The target is a heavy-metal-associated domain-containing protein from a Myxococcales bacterium.

Target sequence: MTTTIHEVHGMTCGGCVNTLTKALERAFPEAKVKVTLEGGRAELEGPHEPAKVAEVVEGAGFDYAGPLEA

Starting binder sequence: SSFRETVLEVYRENPEIRRAMVEDPEEAMILIFKLFKLAAERLGMSEEEYKAAVRKYREAMHEVVMKLFKAKYSEEEILELIEEALRRVEQ

In silico complex, binder last:
């Protein structure tokens, strides 16, 4: 089981959380995704390619600020 | 600006994006930034310039998307909402 946590900037409301959540779920359908508005975090648990998370975050219009310790 | 005009150009040229914007408001934010990326590529913008544009317009584009959740708009009405939002930021 792979768990990664990522810092994301540019999320200002609950709609942004839903947008990023849907993008990550589409990109990593076997992973469980939790996006937190406060603190700007995206957490993925389960099968996913951690290197591609940044691409998905940026494609959804947010700033990828790097991985955090899981 | 040339970025705004190019974004609007790309929207007009992509019927699949236009249709998706009407049919799937949950995808709208992703589709808008797909338009931004295509526009940046057409203009030869650096990655830094592209990211600066995203940061500049992100809040205004989110407001457009929130309107799409509240009512149904035609493809042309969505174009007008996007144009108005981009112009407002640029004033």
């Amino acid at each position: 089981m792979t768990t990664t946590i990522h810092e994301v900037h540019g999320m200002t409301c609950g709609g942004c959380v839903n947008t990023l959540t849907k993008a990550l779920e589409r990109a990593f359908p076997e992973a469980k995704v939790k996006v937190t508005l406060e603190g700007g975090r995206a957490e993925l648990e389960g099968p996913h390619e951690p290197a591609k998370v940044a691409e998905v975050v940026e494609g959804a219009g947010f700033d990828y600020a790097g991985p955090l310790e899981a | 600006s040339s970025f705004r005009e190019t974004v609007l150009e790309v929207y007009r040229e992509n019927p699949e994006i236009r249709r998706a914007m009407v049919e799937d408001p949950e995808e709208a934010m992703i589709l808008i930034f797909k338009l931004f990326k295509l526009a940046a590529e057409r203009l030869g913008m650096s990655e830094e310039e592209y990211k600066a544009a995203v940061r500049k317009y992100r809040e205004a584009m989110h407001e457009v998307v929130m309107k799409l959740f509240k009512a149904k708009y035609s493809e042309e009405e969505i174009l007008e909402l996007i144009e108005e939002a981009l112009r407002r930021v640029e004033q």

Every structure and effect described here comes from a computer prediction of how the two chains meet, and none has been measured.

## Mutant 1: E27D+M29H

What does E27D+M29H do to the starting binder, our first reference? Predicted affinity is about the same. Binder E27, in a loop, forms a salt bridge with target R26, and the shorter D27 keeps it. In binder helix 3, M29 rests against target T19, while H29 also reaches A23 and A60. Binder F33 picks up target A60 as well. The wider contact brings no net benefit, so the reference stays.

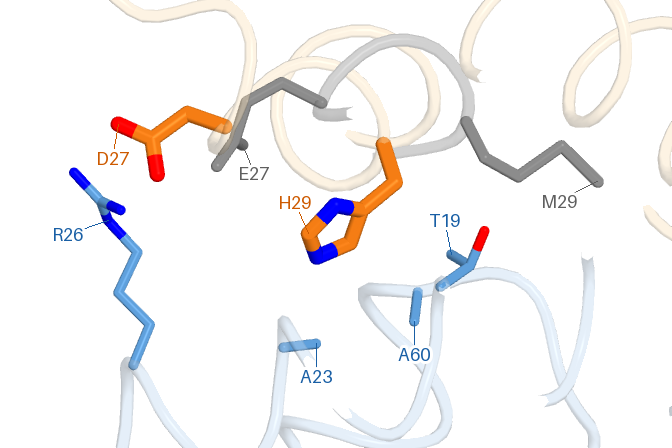
E27D+M29H is shown with target T19, A23, R26 and A60, with old side chains in gray, new ones in orange and target residues in blue. Each close-up shows one of several predicted models, with close polar atoms joined by dashes; the text counts only contacts that most of the models share.

## Mutant 2: D24E

How does the binder respond to D24E? The predicted effect is neutral. This loop edit keeps the negative charge and lengthens the side chain by one carbon. Neither D24 nor E24 makes lasting contact with the target here, which probably explains the indifference. The edit is not kept.

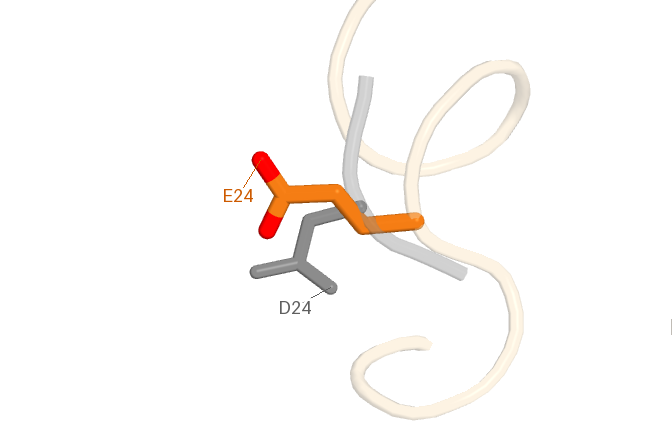
D24E is shown in close-up, with no target residue near enough to be drawn.

## Mutant 3: E27P

What follows from putting proline in the loop with E27P? The mutant is predicted to bind about as well as the reference. The salt bridge to target R26 disappears, and P27 only grazes that arginine, while neighbouring binder E26 comes to lie against target K22. Either the bridge is worth little or the new contact makes up for it. The reference is unchanged.

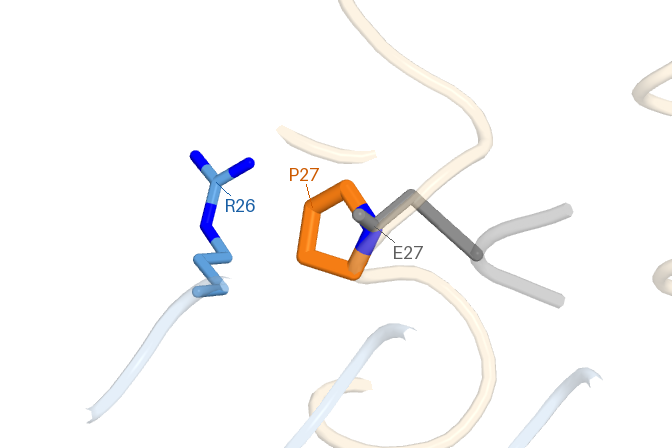
E27P is shown with target R26.

## Mutant 4: I30F+H62F

What do the two aromatic rings of I30F+H62F bring? Predicted affinity hardly moves. In binder helix 3, I30 touches target A23, and the larger F30 extends to G59 and A60. In helix 4, binder H62 sits against target C16, whereas its replacement only brushes C13 and C16. Binder F33 gains target A60, and binder R58 loses target F62. Gains and losses may cancel, and neither edit is carried forward.

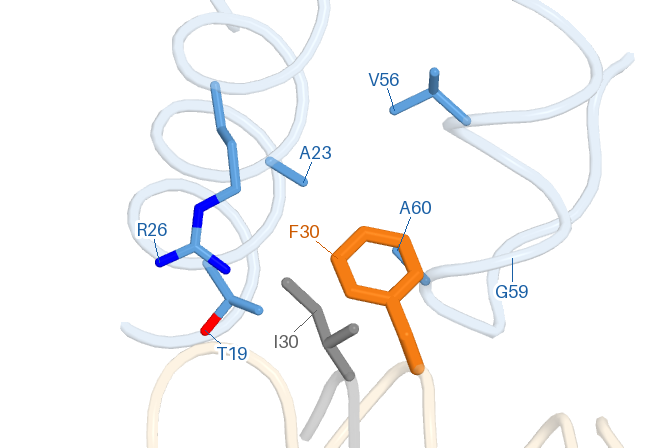
I30F is shown with target T19, A23, R26, V56, G59 and A60.

## Mutant 5: I30L+H62N

How do the same positions take I30L+H62N? This mutant is predicted to bind worse. In the reference, binder I30 meets target A23 and binder H62 meets target C16. The mutant cannot be placed reliably on the target, so its contacts are unknown. Leucine branches at a different carbon from isoleucine, and asparagine offers less surface than a ring. Either could loosen the fit, and both edits are dropped.

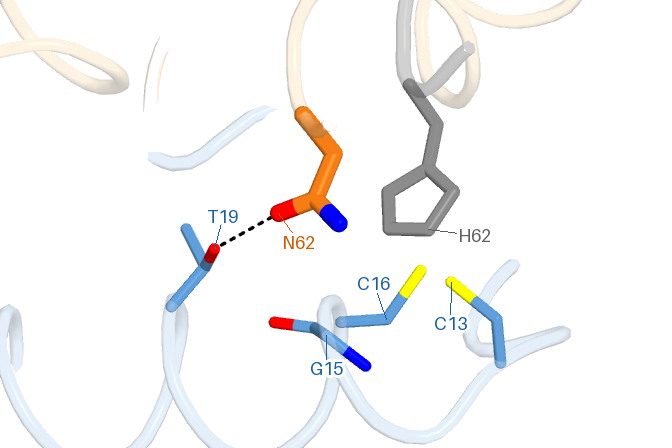
H62N is shown with target C13, G15, C16 and T19.

## Mutant 6: R58M

What is the effect of R58M in helix 4? The predicted effect is negative, and the reference stands. Binder R58 lies against target G10 and F62, donates a hydrogen bond to the backbone of G61 and forms a salt bridge with D63. With M58, the binding arrangement becomes uncertain. Methionine is long and flexible like arginine, but has no charge and no side-chain hydrogen-bond donor. Since this is the only edit, it suggests that the polar tip of arginine matters here.

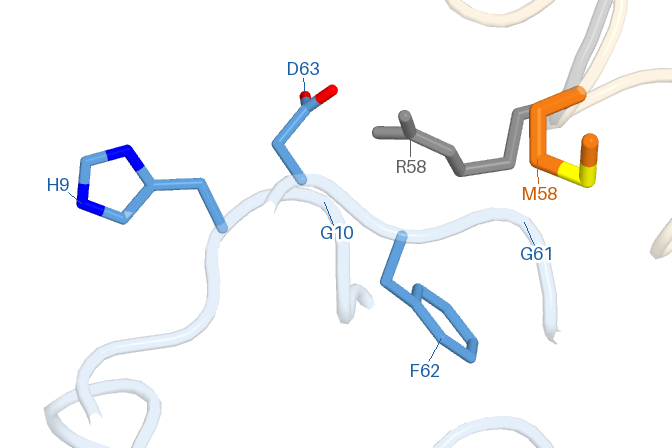
R58M, laid onto the reference's pose, is shown with target H9, G10, G61, F62 and D63.

## Mutant 7: R55N+R58Q

Where does R55N+R58Q leave the binder? It is a poorer predicted binder. In the reference, both helix 4 arginines form salt bridges with target D63, on a strand, and R55 also leans against that residue. No dependable pose emerges for the mutant. Asparagine and glutamine can donate hydrogen bonds, but they are shorter and neutral, so they are probably weak substitutes beside an aspartate. The share due to R55N cannot be separated out, and both arginines stay.

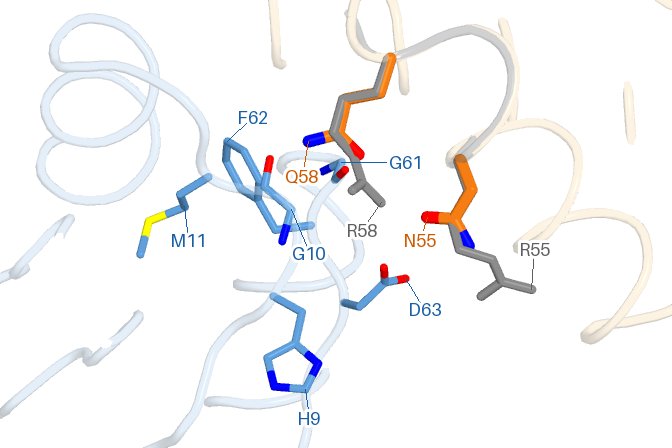
R55N+R58Q, laid onto the reference's pose, is shown with target H9, G10, M11, G61, F62 and D63.

## Mutant 8: E27M+F69I

What comes of E27M+F69I? Predicted affinity is higher, and this mutant becomes the reference. Binder position 27 trades its salt bridge with target R26 for contact with both K22 and R26. Although these target residues end in positive charges, their long carbon stems offer a surface that methionine can cover. Binder position 69, in helix 4, has no regular contact with the target as either phenylalanine or isoleucine. The contacts point toward M27, but an indirect contribution from I69 remains possible.

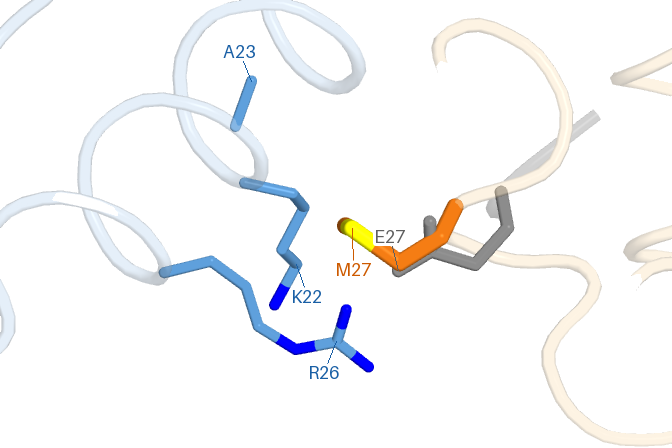
E27M is shown with target K22, A23 and R26.

## Mutant 9: F33S

How does F33S in helix 3 fare? It is predicted to bind worse and is set aside. Binder F33 lies against target G61, in a loop, while the S33 mutant has no trustworthy placement. Glycine has no side chain, so it leaves backbone exposed for a broad ring to cover. Small, polar serine probably cannot fill that space, and it may also give the binder's own helices less support.

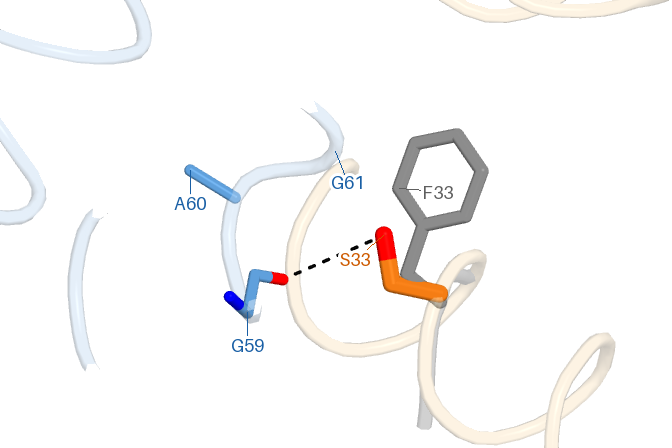
F33S is shown with target G59, A60 and G61.

## Mutant 10: A52K

What does the added charge of A52K do? Predicted binding is essentially unchanged. Binder position 52 is in helix 4, but neither alanine nor lysine engages the target consistently, so the new charge seems to find no partner there. Binder R58 loses its contact with target F62 at no apparent cost. The reference keeps A52.

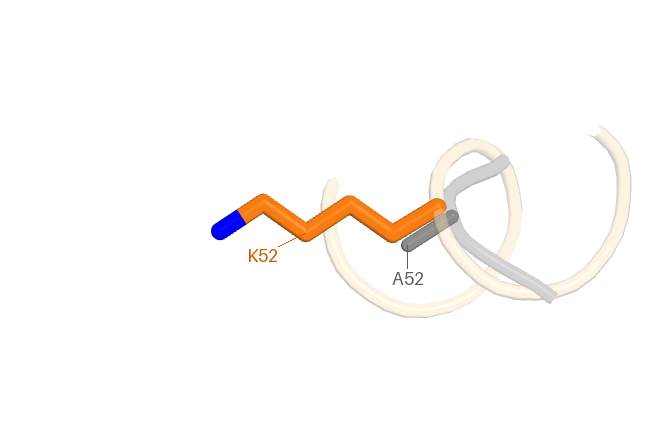
A52K is shown in close-up, with no target residue within drawing range.

## Mutant 11: M27S+I30L

What happens with M27S+I30L? Predicted affinity is lower, so neither edit is kept. Binder M27 covers target K22 and R26, whereas S27 only skims R26. At binder position 30, leucine touches target A23 and A60, just as isoleucine does in this reference. Losing the methionine's coverage is a plausible cause. However, I30L also appears in mutant 5, another poorer predicted binder, so its shape may contribute.

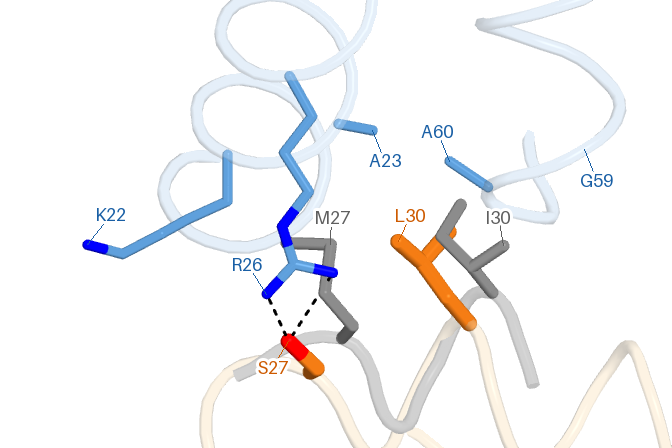
M27S+I30L is shown with target K22, A23, R26, G59 and A60.

## Mutant 12: M29A

What is the result of shortening a helix 3 side chain with M29A? The mutant is predicted to bind far better and takes over as the reference. Binder M29 rests on target T19, while A29 makes only light contact with T19, G59 and A60. Around it, binder E26 gains target K22, M27 gains A23 and I30 gains G59, although binder R58 lets go of target F62.

A likely reading is that methionine holds the surfaces apart, and alanine lets its neighbours settle onto the target's helices. This fits mutant 1, where the still bulky H29, alongside D27, touches more of the target without a predicted gain.

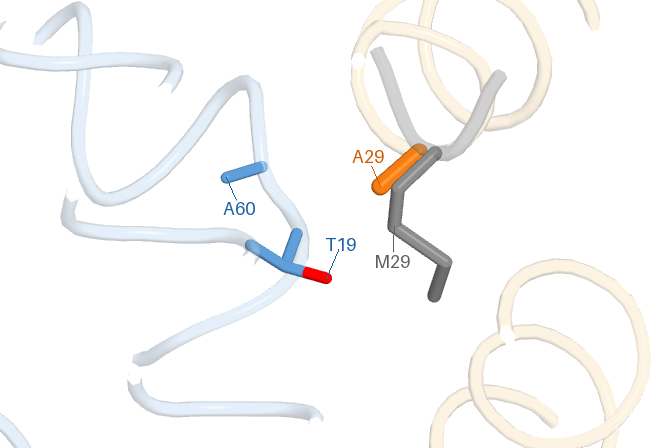
M29A is shown with target T19 and A60.

## Mutant 13: E63R+L81M

How does E63R+L81M compare? The predicted effect is positive, and both edits enter the reference. Binder position 63 is in helix 4 and position 81 is in helix 5, and neither holds a contact with the target before or after. The only contact that changes is the one between binder R58 and target G10, which is lost. The contacts do not explain the gain, and it cannot be assigned to either edit.

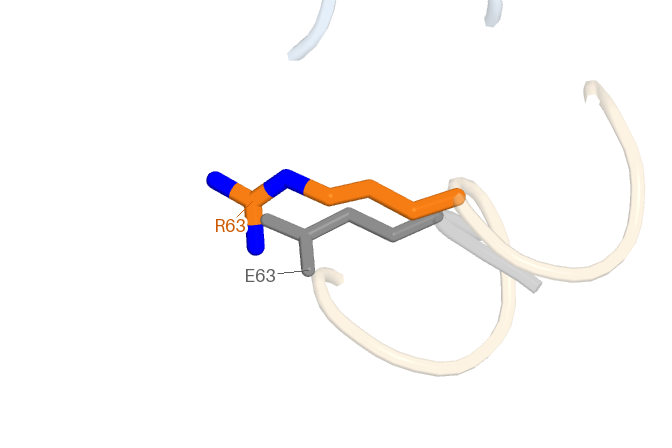
E63R is shown in close-up, with no target residue close enough to appear.

## Mutant 14: E5R+D24E

What does E5R+D24E do? Predicted affinity is much lower, and the reference holds. Binder position 5, in helix 1, stays clear of the target with either charge. Binder D24 by now forms a salt bridge with target R26, and E24 retains it. Yet three contacts gained with M29A vanish: binder E26 with target K22, M27 with A23, and I30 with G59.

D24E alone is neutral in mutant 2, where it has no target partner. In this closer fit, the extra carbon may push the loop outward, though E5R could also be responsible.

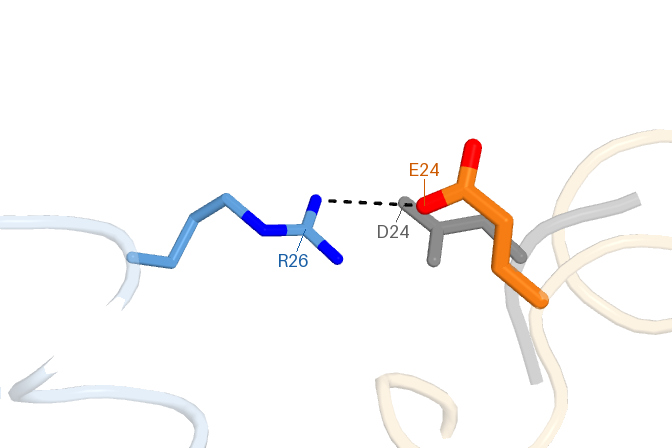
D24E is shown with target R26.

## Mutant 15: R55K+R58N

What about R55K+R58N? This is a far poorer predicted binder, and both edits are discarded. The reference's two arginines form salt bridges with target D63, and binder R58 also hydrogen-bonds to the backbone of target G61. The mutant's position on the target is unresolved. Lysine preserves the charge at 55, but asparagine gives up both charge and reach at 58. Given mutant 6, losing R58 probably explains much of the drop, while the effect of K55 alone remains unknown.

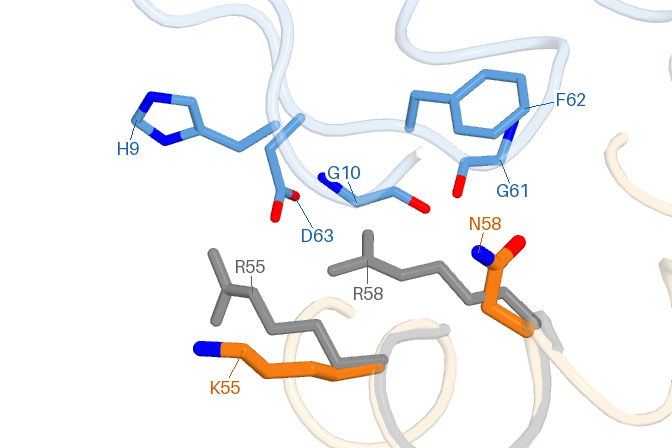
R55K+R58N, laid onto the reference's pose, is shown with target H9, G10, G61, F62 and D63.

## Mutant 16: D24E+V65A

How does D24E+V65A turn out? It is predicted to bind much worse, leaving the reference in place. Binder E24 again keeps the salt bridge to target R26. In helix 4, binder V65 lightly touches target T19, and A65 no longer does. Binder M27 also loses target A23, I30 loses G59, and H62 loses G61. The first two losses echo mutant 14, which strengthens the suspicion that E24 disturbs the close fit, although V65A may do harm of its own.

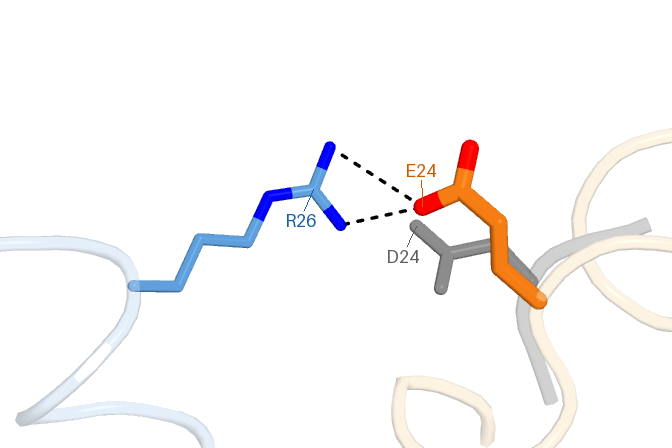
D24E is shown beside target R26.

## What this target wants from a binder

The best design overall is mutant 13, which carries E27M+M29A+E63R+F69I+L81M. It is predicted to bind far better than the starting binder, with a confidently modelled interface.

Final binder sequence: SSFRETVLEVYRENPEIRRAMVEDPEMAAILIFKLFKLAAERLGMSEEEYKAAVRKYREAMHRVVMKLIKAKYSEEEILEMIEEALRRVEQ

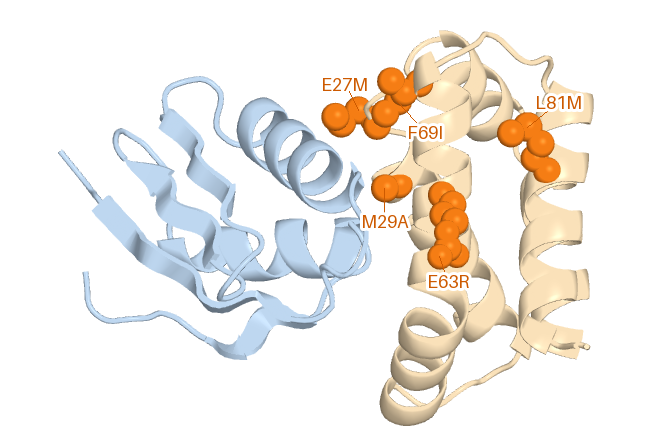
The whole final complex has the target in pale blue and the binder in pale orange, with side chains that differ from the start as orange spheres.

The predictions favor arginines at binder positions 55 and 58, facing target D63, with R58 also bonding to the backbone of target G61. The evidence is strongest for R58, whose polar interactions persist even as its contacts with target G10 and F62 fall away.

They also favor a close nonpolar fit. Binder M27 covers target K22, A23 and R26, I30 lies against A23, G59 and A60, and the ring of F33 covers A60 and G61. Position 29 does best with little bulk, and alanine there gives the largest predicted gain.

Around this core, binder D24 pairs with target R26, E26 meets K22, V54 meets G61 and M66 meets G15. Binder H62 touches target C16, G61 and F62 and hydrogen-bonds to the backbone of A60. Binder R63, I69 and M81 arrive with predicted gains but have no clear role at the interface.

The predictions argue against replacing R58 with a neutral residue, putting serine at 33 or restoring bulk at 29. Less certainly, because these changes come paired with others, they disfavor serine at 27, leucine at 30, asparagine at 62, and glutamate at 24 once the fit is close.